# Interface replacements in a minibinder against a VapC toxin

The target was a type II toxin-antitoxin system VapC family toxin from Pseudomonadota.

Target sequence: MHVDASALTAMLLREPERDEFIDRLTLPGNKTTSAVSVLETIMAVRRALGAGTDALEAVRSILDKAQIEIAPIDESLIDGLADTHLRYGKGSGSPARLNLGDCFSYALAKRAQVPLLYKGDDFSHTDLA

Starting binder sequence: MKYSERYKIYKKILKKALKEADGDEEKFKKIFVKEVRKYNPKLSEKHAKLAFYIYAFLVLGLL

This is the structural model for those sequences.
Amino acid sequence: MHVDASALTAMLLREPERDEFIDRLTLPGNKTTSAVSVLETIMAVRRALGAGTDALEAVRSILDKAQIEIAPIDESLIDGLADTHLRYGKGSGSPARLNLGDCFSYALAKRAQVPLLYKGDDFSHTDLA
Amino acid sequence: MKYSERYKIYKKILKKALKEADGDEEKFKKIFVKEVRKYNPKLSEKHAKLAFYIYAFLVLGLL
């Protein structure tokens, strides 16, 4: 499965959805996220808990404990990113209205042909719902 | 609620194993792995250990 920043944030900040994400995170199979999602999660943790918190250590701890690997962002992703933005990005007319980080998570999950673990309504308007 | 009966049972096993281990981390993991595999016999020891670290960290805030 590919893990979006929204799911990482919900687990680290103990949001109501964390129980669902813990349950799904323990299912067998390879788990990935991206450096973009890691940064988004760091920013969300700092915003919630303050700039003095060790947000990087919190994110590294969940990646280590859950064995979540970093999927590479390279030239093989460019076509998928452009297509994702055209189809589901803000201004596309789609109710998904994917932001920059969402487009990376979507494209990475599609490239790997795996489910996406996420919170909120944006991805629910895609074929990864 | 969008979580399974498995999640409820694993949380119960985690809390019971913590109490029985009485501060012994290796005993805590061993009890959890044993009890989870009794409930879910198809789960490998590797995946049961992974579940231990996920549950201990995210449910209890340990490790």
């Amino acid at each position: 499965m590919h893990v979006d920043a929204s799911a990482l944030t919900a687990m680290l900040l103990r949001e109501p959805e964390r129980d669902e994400f813990i349950d799904r995170l323990t299912l067998p199979g390879n788990k990935t996220t991206s450096a973009v999602s890691v940064l988004e999660t760091i920013m969300a943790v700092r915003r919630a808990l303050g700039a003095g918190t060790d947000a990087l250590e919190a994110v590294r701890s969940i990646l280590d404990k859950a064995q979540i690997e970093i999927a590479p962002i390279d030239e093989s992703l460019i076509d998928g990113l452009a297509d994702t933005h055209l189809r589901y990005g803000k201004g596309s007319g789609s109710p998904a209205r994917l932001n920059l980080g969402d487009c990376f998570s979507y494209a990475l999950a599609k490239r790997a042909q795996v489910p996406l673990l996420y919170k909120g309504d944006d991805f629910s308007h895609t074929d990864l719902a | 609620m969008k979580y399974s009966e498995r999640y409820k049972i694993y949380k119960k096993i985690l809390k019971k194993a913590l109490k029985e281990a009485d501060g012994d981390e290796e005993k805590f993991k061993k009890i959890f792995v044993k009890e989870v595999r009794k409930y879910n016999p198809k789960l490998s020891e590797k995946h049961a250990k992974l579940a231990f670290y996920i549950y201990a960290f995210l449910v209890l805030g340990l490790l």

All structures were predicted, and every change in binding was a computational estimate from those structures, not a measurement.

## Mutant 1: R6Y+Y7N+L58D

In the starting design, the first reference, helix 1 residues R6 and Y7 bonded to target D23 and D19, respectively. Binder L58, in helix 3, nestled against target M11, I22 and I62, with backbone hydrogen bonds to R14 and R18. The replacements were predicted to weaken binding greatly, and no reliable pose emerged. Placing a carboxylate in a hydrophobic patch was probably costly, as was losing the arginine's salt bridge.

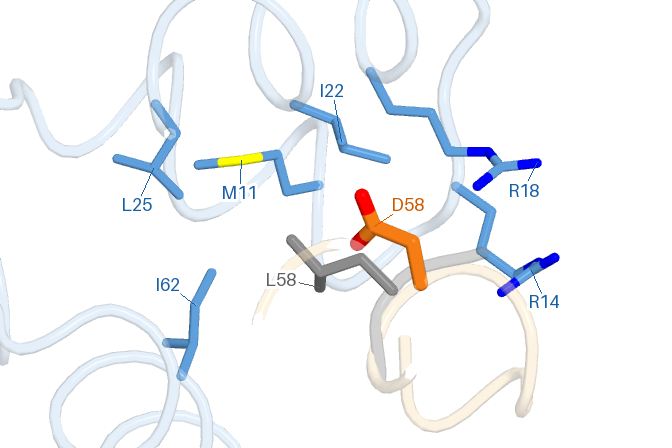
L58D laid onto the reference pose, with the old side chain gray, the new one orange and target M11, R14, R18, I22, L25 and I62 blue. In every panel, a dashed line is a polar contact in that particular model; the discussion ignores those that don't recur across predictions.

## Mutant 2: K2E+A51F

Binder K2, in the N-terminal loop, lay against target E20, and A51 in helix 3 grazed target T26. Predicted binding was reduced. F51 made fuller contact with T26, but E2 hardly reached E20, and binder I54 lost target L25. Repulsion between the glutamates or crowding by the new ring may have been responsible.

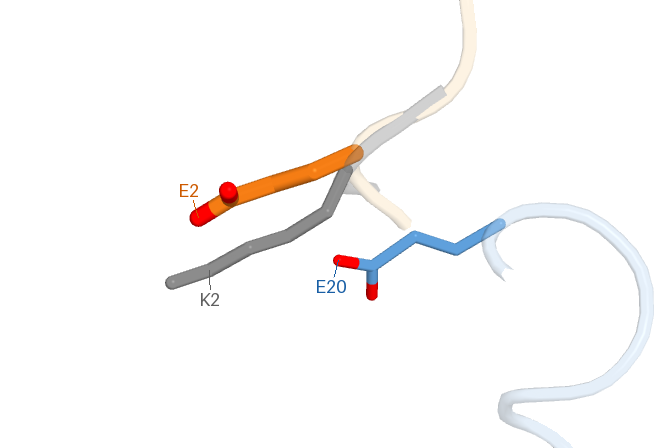
K2E beside target E20.

## Mutant 3: Y3A+Y53F+L63F

The binder's loop residue Y3 contacted target D19 and D23. Target K65 met both Y53 in helix 3 and the backbone of the terminal L63. Predicted binding was essentially unchanged, and the reference stayed. A3 still touched D19 and F53 kept K65, while F63 lost the backbone hydrogen bond. Neither the ring at position 3 nor the hydroxyl at 53 seemed essential.

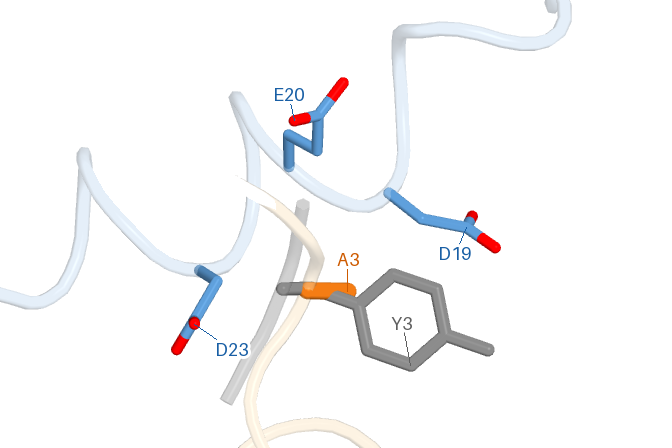
Y3A with target D19, E20 and D23.

## Mutant 4: S4R+L50V+V59M

Just before helix 1, binder S4 hydrogen-bonded to target D23 through both backbone and side chain. In helix 3, L50 touched target A66 and Q67, and the V59 backbone bonded to target R14. This mutant came out far behind in the prediction and could not be placed reliably. Losing the serine hydroxyl or introducing valine, a poorer helix former, could have contributed.

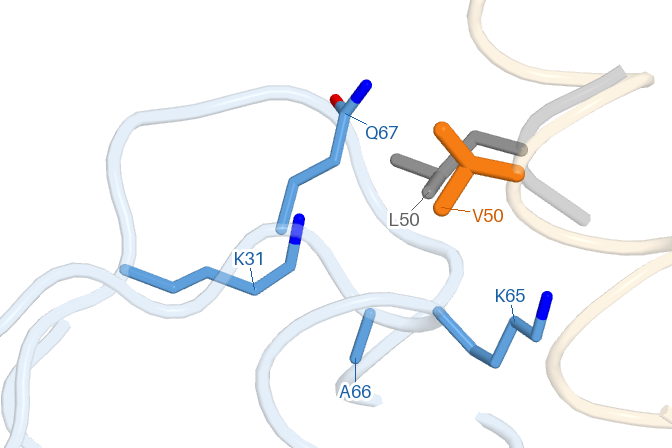
L50V near target K31, K65, A66 and Q67.

## Mutant 5: Y7F+L50P+Y53K+Y55L

Binder Y7 hydrogen-bonded to target D19. Along helix 3, L50 met target A66 and Q67, Y53 met K65, and Y55 covered I22 and T26. The mutant was expected to be a much weaker binder, with no dependable pose. Proline, which lacks the amide hydrogen a helix needs, was a likely culprit, although its effect was not isolated.

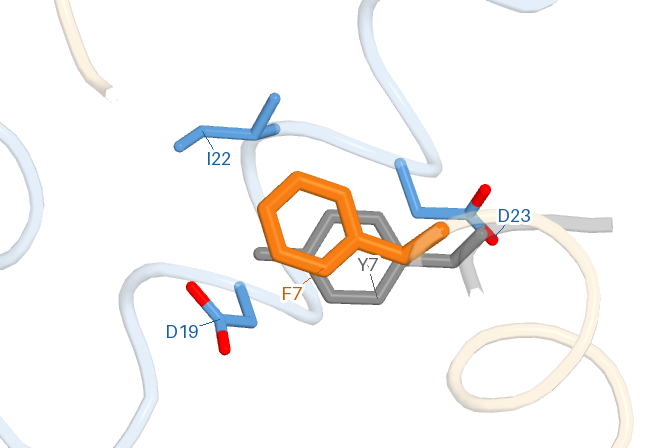
Y7F with target D19, I22 and D23.

## Mutant 6: G61D

G61, in the binder's C-terminal loop, lay just within reach of target R14. The replacement was predicted to weaken binding. D61 formed a salt bridge with R14, so the contacts did not explain the loss. The loop may have needed glycine's backbone freedom more than an added ion pair.

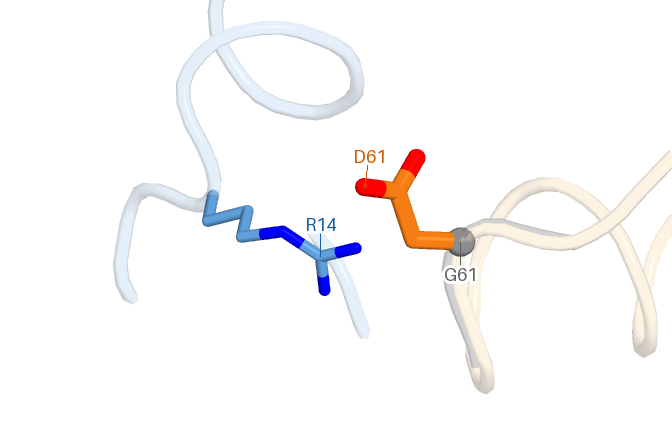
G61D beside target R14.

## Mutant 7: H47W

Binder H47, early in helix 3, rested against P28 in a target loop. Predicted binding improved, and this mutant became the reference. W47 spanned target P28 and G29, while binder L43 gained contact with P28 and A51 with target T26. The broad indole probably covered the proline and neighboring glycine better than the smaller imidazole had.

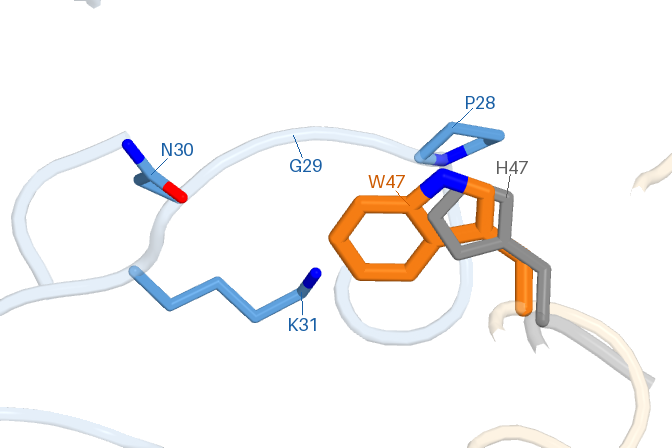
H47W alongside target P28, G29, N30 and K31.

## Mutant 8: Y3N+L58G

Binder Y3 leaned on target D19 and D23, and L58 occupied the patch formed by target M11, I22 and I62. Predicted binding fell sharply, and no convincing complex formed. Since position 3 had tolerated alanine, suspicion fell on G58, which would leave the patch uncovered and loosen helix 3.

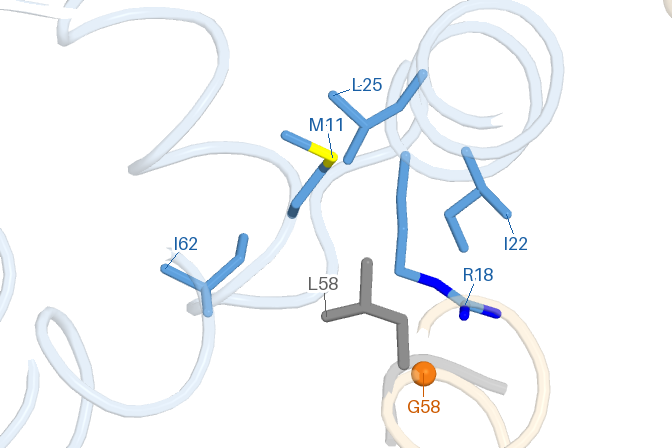
L58G laid onto the reference pose, with target M11, R18, I22, L25 and I62.

## Mutant 9: Y7F+Y55M

Besides hydrogen-bonding to target D19, binder Y7 lay across D19, I22 and D23. Binder Y55 touched target I22 and T26. The pair came out ahead in the prediction and was carried forward.

F7 kept the ring contacts without the hydrogen bond, and M55 kept only T26. Binder V59 now reached target I22, R6 hydrogen-bonded to target T26, and K11 formed a salt bridge with target D19. Flexible methionine may have let the helices settle more closely, but neither replacement was tested alone.

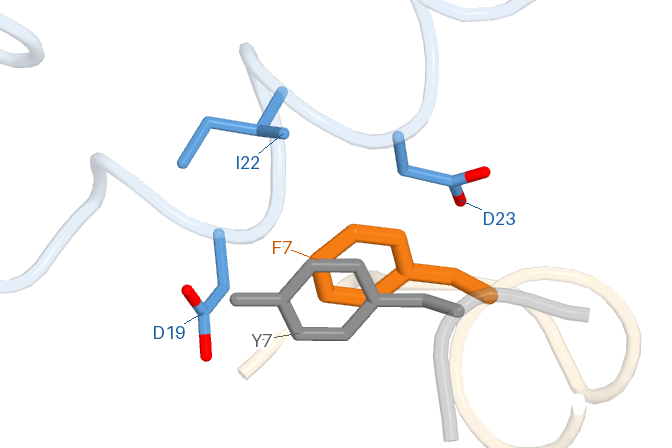
Y7F against target D19, I22 and D23.

## Mutant 10: F7Y+I54V+L58F

Binder F7 contacted target D19, I22 and D23. In helix 3, I54 touched target L25, T26 and A66, and L58 sat against M11, I22 and I62. These replacements were predicted to weaken binding substantially.

Y7 regained its hydrogen bond, and V54 kept the same partners. F58 added contact with target R18 but lost the backbone bond to R14, and binder K11 and V59 lost their hold on target D19 and I22. The bulkier ring may have displaced the helix end.

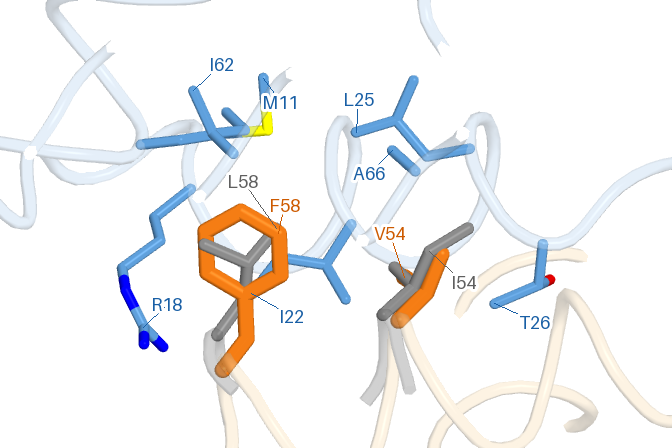
L58F and I54V among target M11, R18, I22, L25, T26, I62 and A66.

## Mutant 11: K2R+R6M+Y53L+L58V

Binder K2 touched target E20, R6 engaged target D23, T26 and L27, Y53 skimmed target K65, and L58 filled the hydrophobic patch. A much weaker binder was expected, and its placement was uncertain. Methionine could not reproduce the arginine's polar bonds, and valine was probably too short to stand in for leucine.

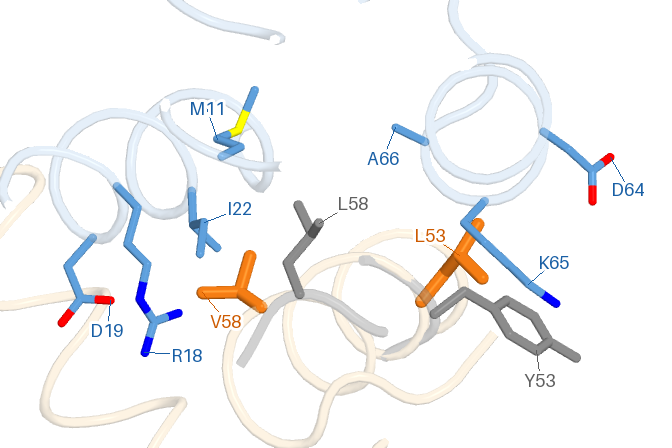
L58V and Y53L laid onto the reference pose, with target residues including M11, I22 and K65.

## Mutant 12: K2H+F7I+M55Q

Binder K2 lay beside target E20, F7 covered target D19, I22 and D23, and M55 met target T26. The prediction put this mutant far behind, without a trustworthy pose. Plausible causes were the loss of a flat ring against the target helix and a polar amide replacing methionine within the interface.

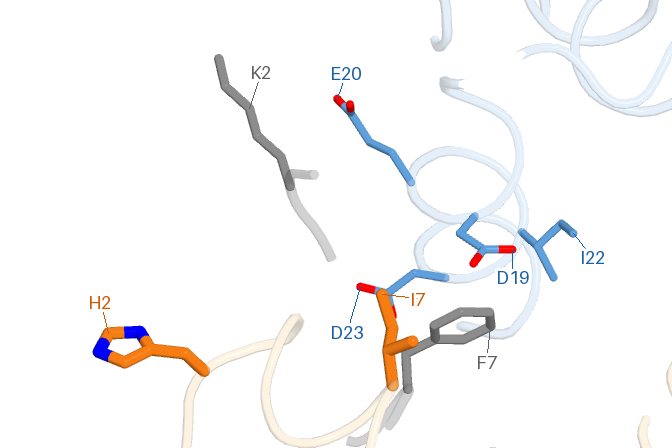
F7I and K2H laid onto the reference pose, with target D19, E20, I22 and D23.

## Mutant 13: F7Y+L50Q+I54L+V59I

Binder F7 lay over target D19, I22 and D23. Along helix 3, L50 contacted target A66 and Q67, I54 touched L25, T26 and A66, and V59 met I22. Together the replacements were predicted to strengthen binding, and all entered the reference.

Q50 kept the leucine's contacts and added hydrogen bonds to the backbone of target L25 and A66. Y7 bonded to D19 again, L54 exchanged target T26 for K65, and I59 made only glancing contacts. The glutamine amide, bridging two target segments, offered a plausible explanation, though its share could not be separated.

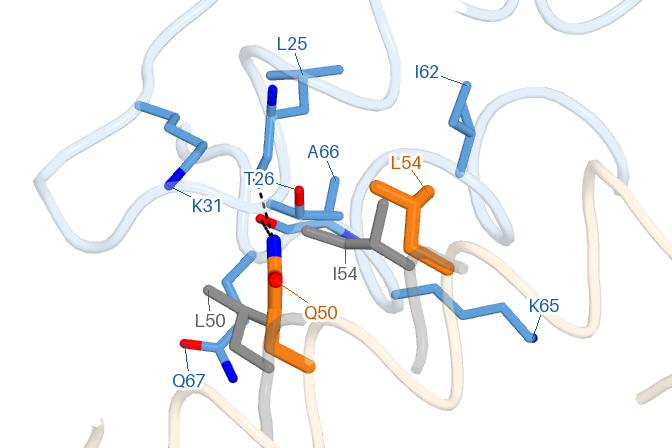
I54L and L50Q with target residues including L25, T26, K65, A66 and Q67.

## Mutant 14: S4V+L63N

Binder S4 held target D23 through its hydroxyl and backbone, whereas the terminal L63 only brushed target K65. Predicted binding was greatly reduced. V4 made no lasting contact, binder Y3 lost target D19, and L58 lost its backbone bond to target R14. N63 remained as peripheral as the leucine, so the missing serine bonds were the likelier cause.

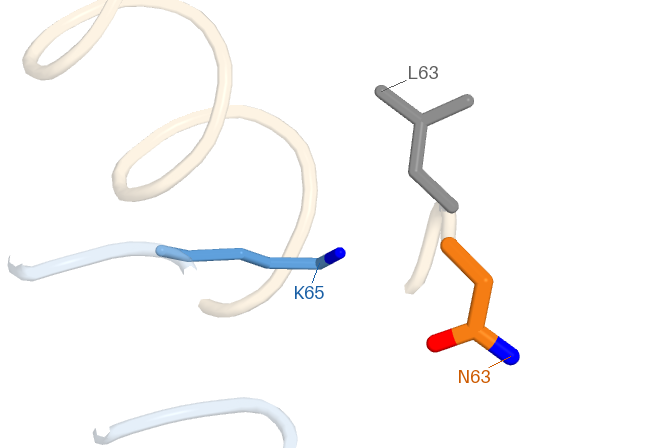
L63N near target K65.

## Mutant 15: M55L+L58H+I59F+G61Y

Around the end of helix 3, binder M55 touched target T26 and L58 contacted M11, I22 and I62. Binder I59 and G61 both grazed target R14. This mutant was expected to bind far more weakly, and no credible pose was found. Polar histidine probably suited the hydrophobic patch poorly, and the added rings may have crowded it.

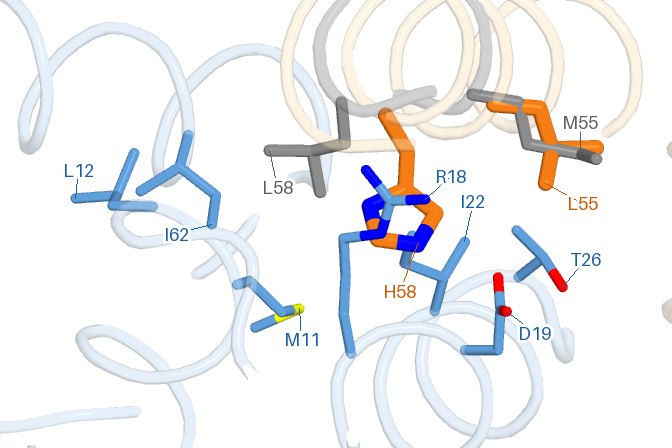
L58H and M55L laid onto the reference pose, with target residues including M11, I22, T26 and I62.

## Mutant 16: L43F+Q50M

Binder L43, in the loop before helix 3, touched target P28, and Q50 bridged the backbone of target L25 and A66. The pair came out far behind in the prediction, with no well-defined complex. Methionine could not supply the amide's hydrogen bonds. However, leucine had supported a pose without them, so the larger F43 may also have interfered.

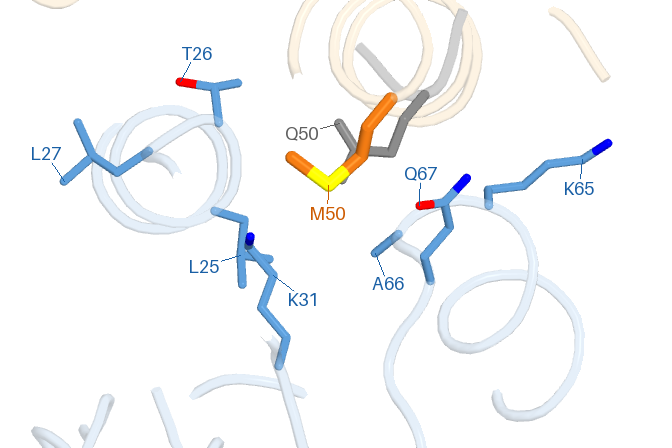
Q50M with target residues including L25, K31, A66 and Q67.

## Mutant 17: Y3F+Y7L+F57L+L58Q

Binder Y3 and Y7 both contacted target D19 and D23. In helix 3, F57 lay against target L12, S61, I62 and K65, next to L58 in its hydrophobic patch. The replacements were predicted to weaken binding severely, leaving the pose unresolved. Removing the rings at 7 and 57 while making 58 polar probably stripped away much of the nonpolar contact.

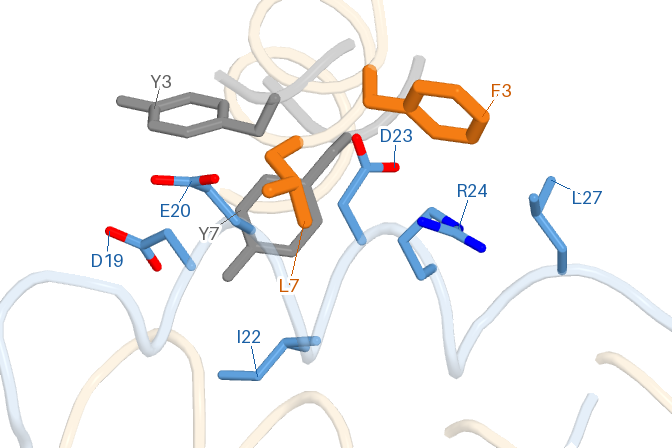
Y3F and Y7L laid onto the reference pose, with target residues including D19, E20, I22 and D23.

## Mutant 18: K11L+Y53H+L63N

Binder K11, in helix 1, formed a salt bridge with target D19. Binder Y53 rested against target K65, which L63 only skimmed. This mutant was expected to be a stronger binder and became the reference.

L11 had no persistent target contact, H53 kept K65, and N63 lightly touched target S61 and K65. Binder I59 settled against target I22. These contacts did not clearly explain the gain, though leucine may have stabilized the binder's own helix.

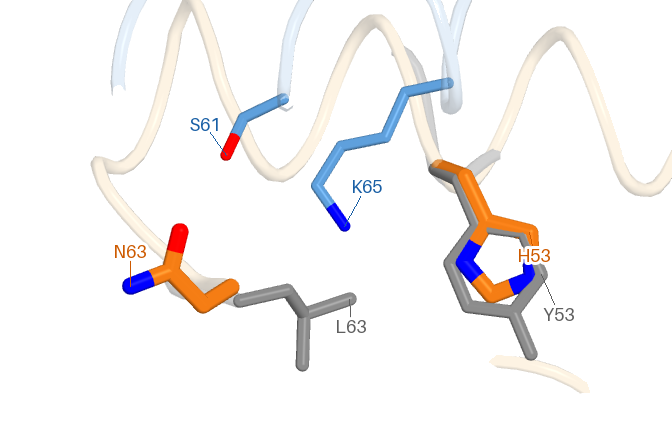
Y53H and L63N beside target S61 and K65.

## Mutant 19: S4A+A51P+H53N+N63Q

Binder S4 hydrogen-bonded to target D23. In helix 3, A51 and H53 touched target T26 and K65, respectively, while the terminal N63 grazed target S61 and K65. Predicted binding dropped steeply, and the mutant had no reliable placement. Losing the serine hydroxyl and kinking helix 3 with proline were both likely contributors.

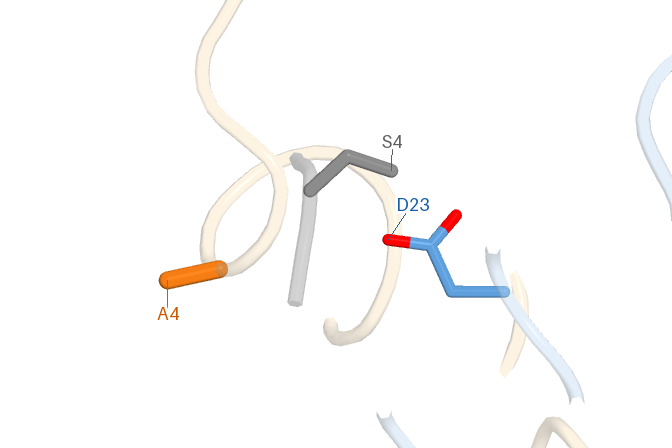
S4A laid onto the reference pose, with target D23.

## The resulting design

Mutant 18 was the best design overall, with a confidently modelled interface and predicted binding far stronger than at the start. It carried K11L+H47W+L50Q+Y53H+I54L+Y55M+V59I+L63N, with position 7 back at its original tyrosine.

Final sequence: MKYSERYKIYLKILKKALKEADGDEEKFKKIFVKEVRKYNPKLSEKWAKQAFHLMAFLILGLN

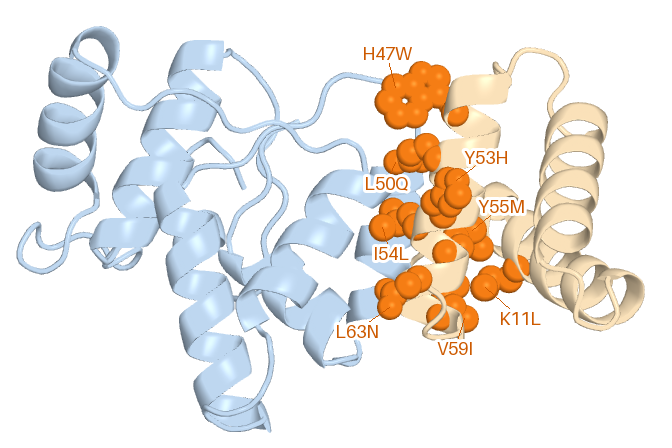
The whole final complex, with the target pale blue, the binder pale orange and side chains that differ from the start as orange spheres.

## What this target wants from a binder

The predictions favored leucine at binder position 58, with its side chain against target M11, I22 and I62 and its backbone bonded to R14 and R18. Every mutant that changed it fell far behind, whether the new residue was smaller, aromatic, polar or charged, although each carried other replacements. Binder A51, L54, M55, F57 and I59 extended this nonpolar face.

Around target D19 and D23, the favored binder residues were a small hydrogen-bonding serine at 4, a salt-bridging arginine at 6 and an aromatic ring, tyrosine or phenylalanine, at 7. Tryptophan at 47, covering target P28 and G29, gave the only predicted gain traced to a single replacement. Glutamine at 50, retained as part of a group, offered hydrogen bonds to the nearby target backbone. Binder positions 3, 53 and 63 were more permissive.

The predictions argued against proline in helix 3, polar residues in the hydrophobic patch and removal of binder S4. Extra salt bridges were a poor guide: adding one to target R14 accompanied reduced predicted binding, while the best design had given up one to target D19.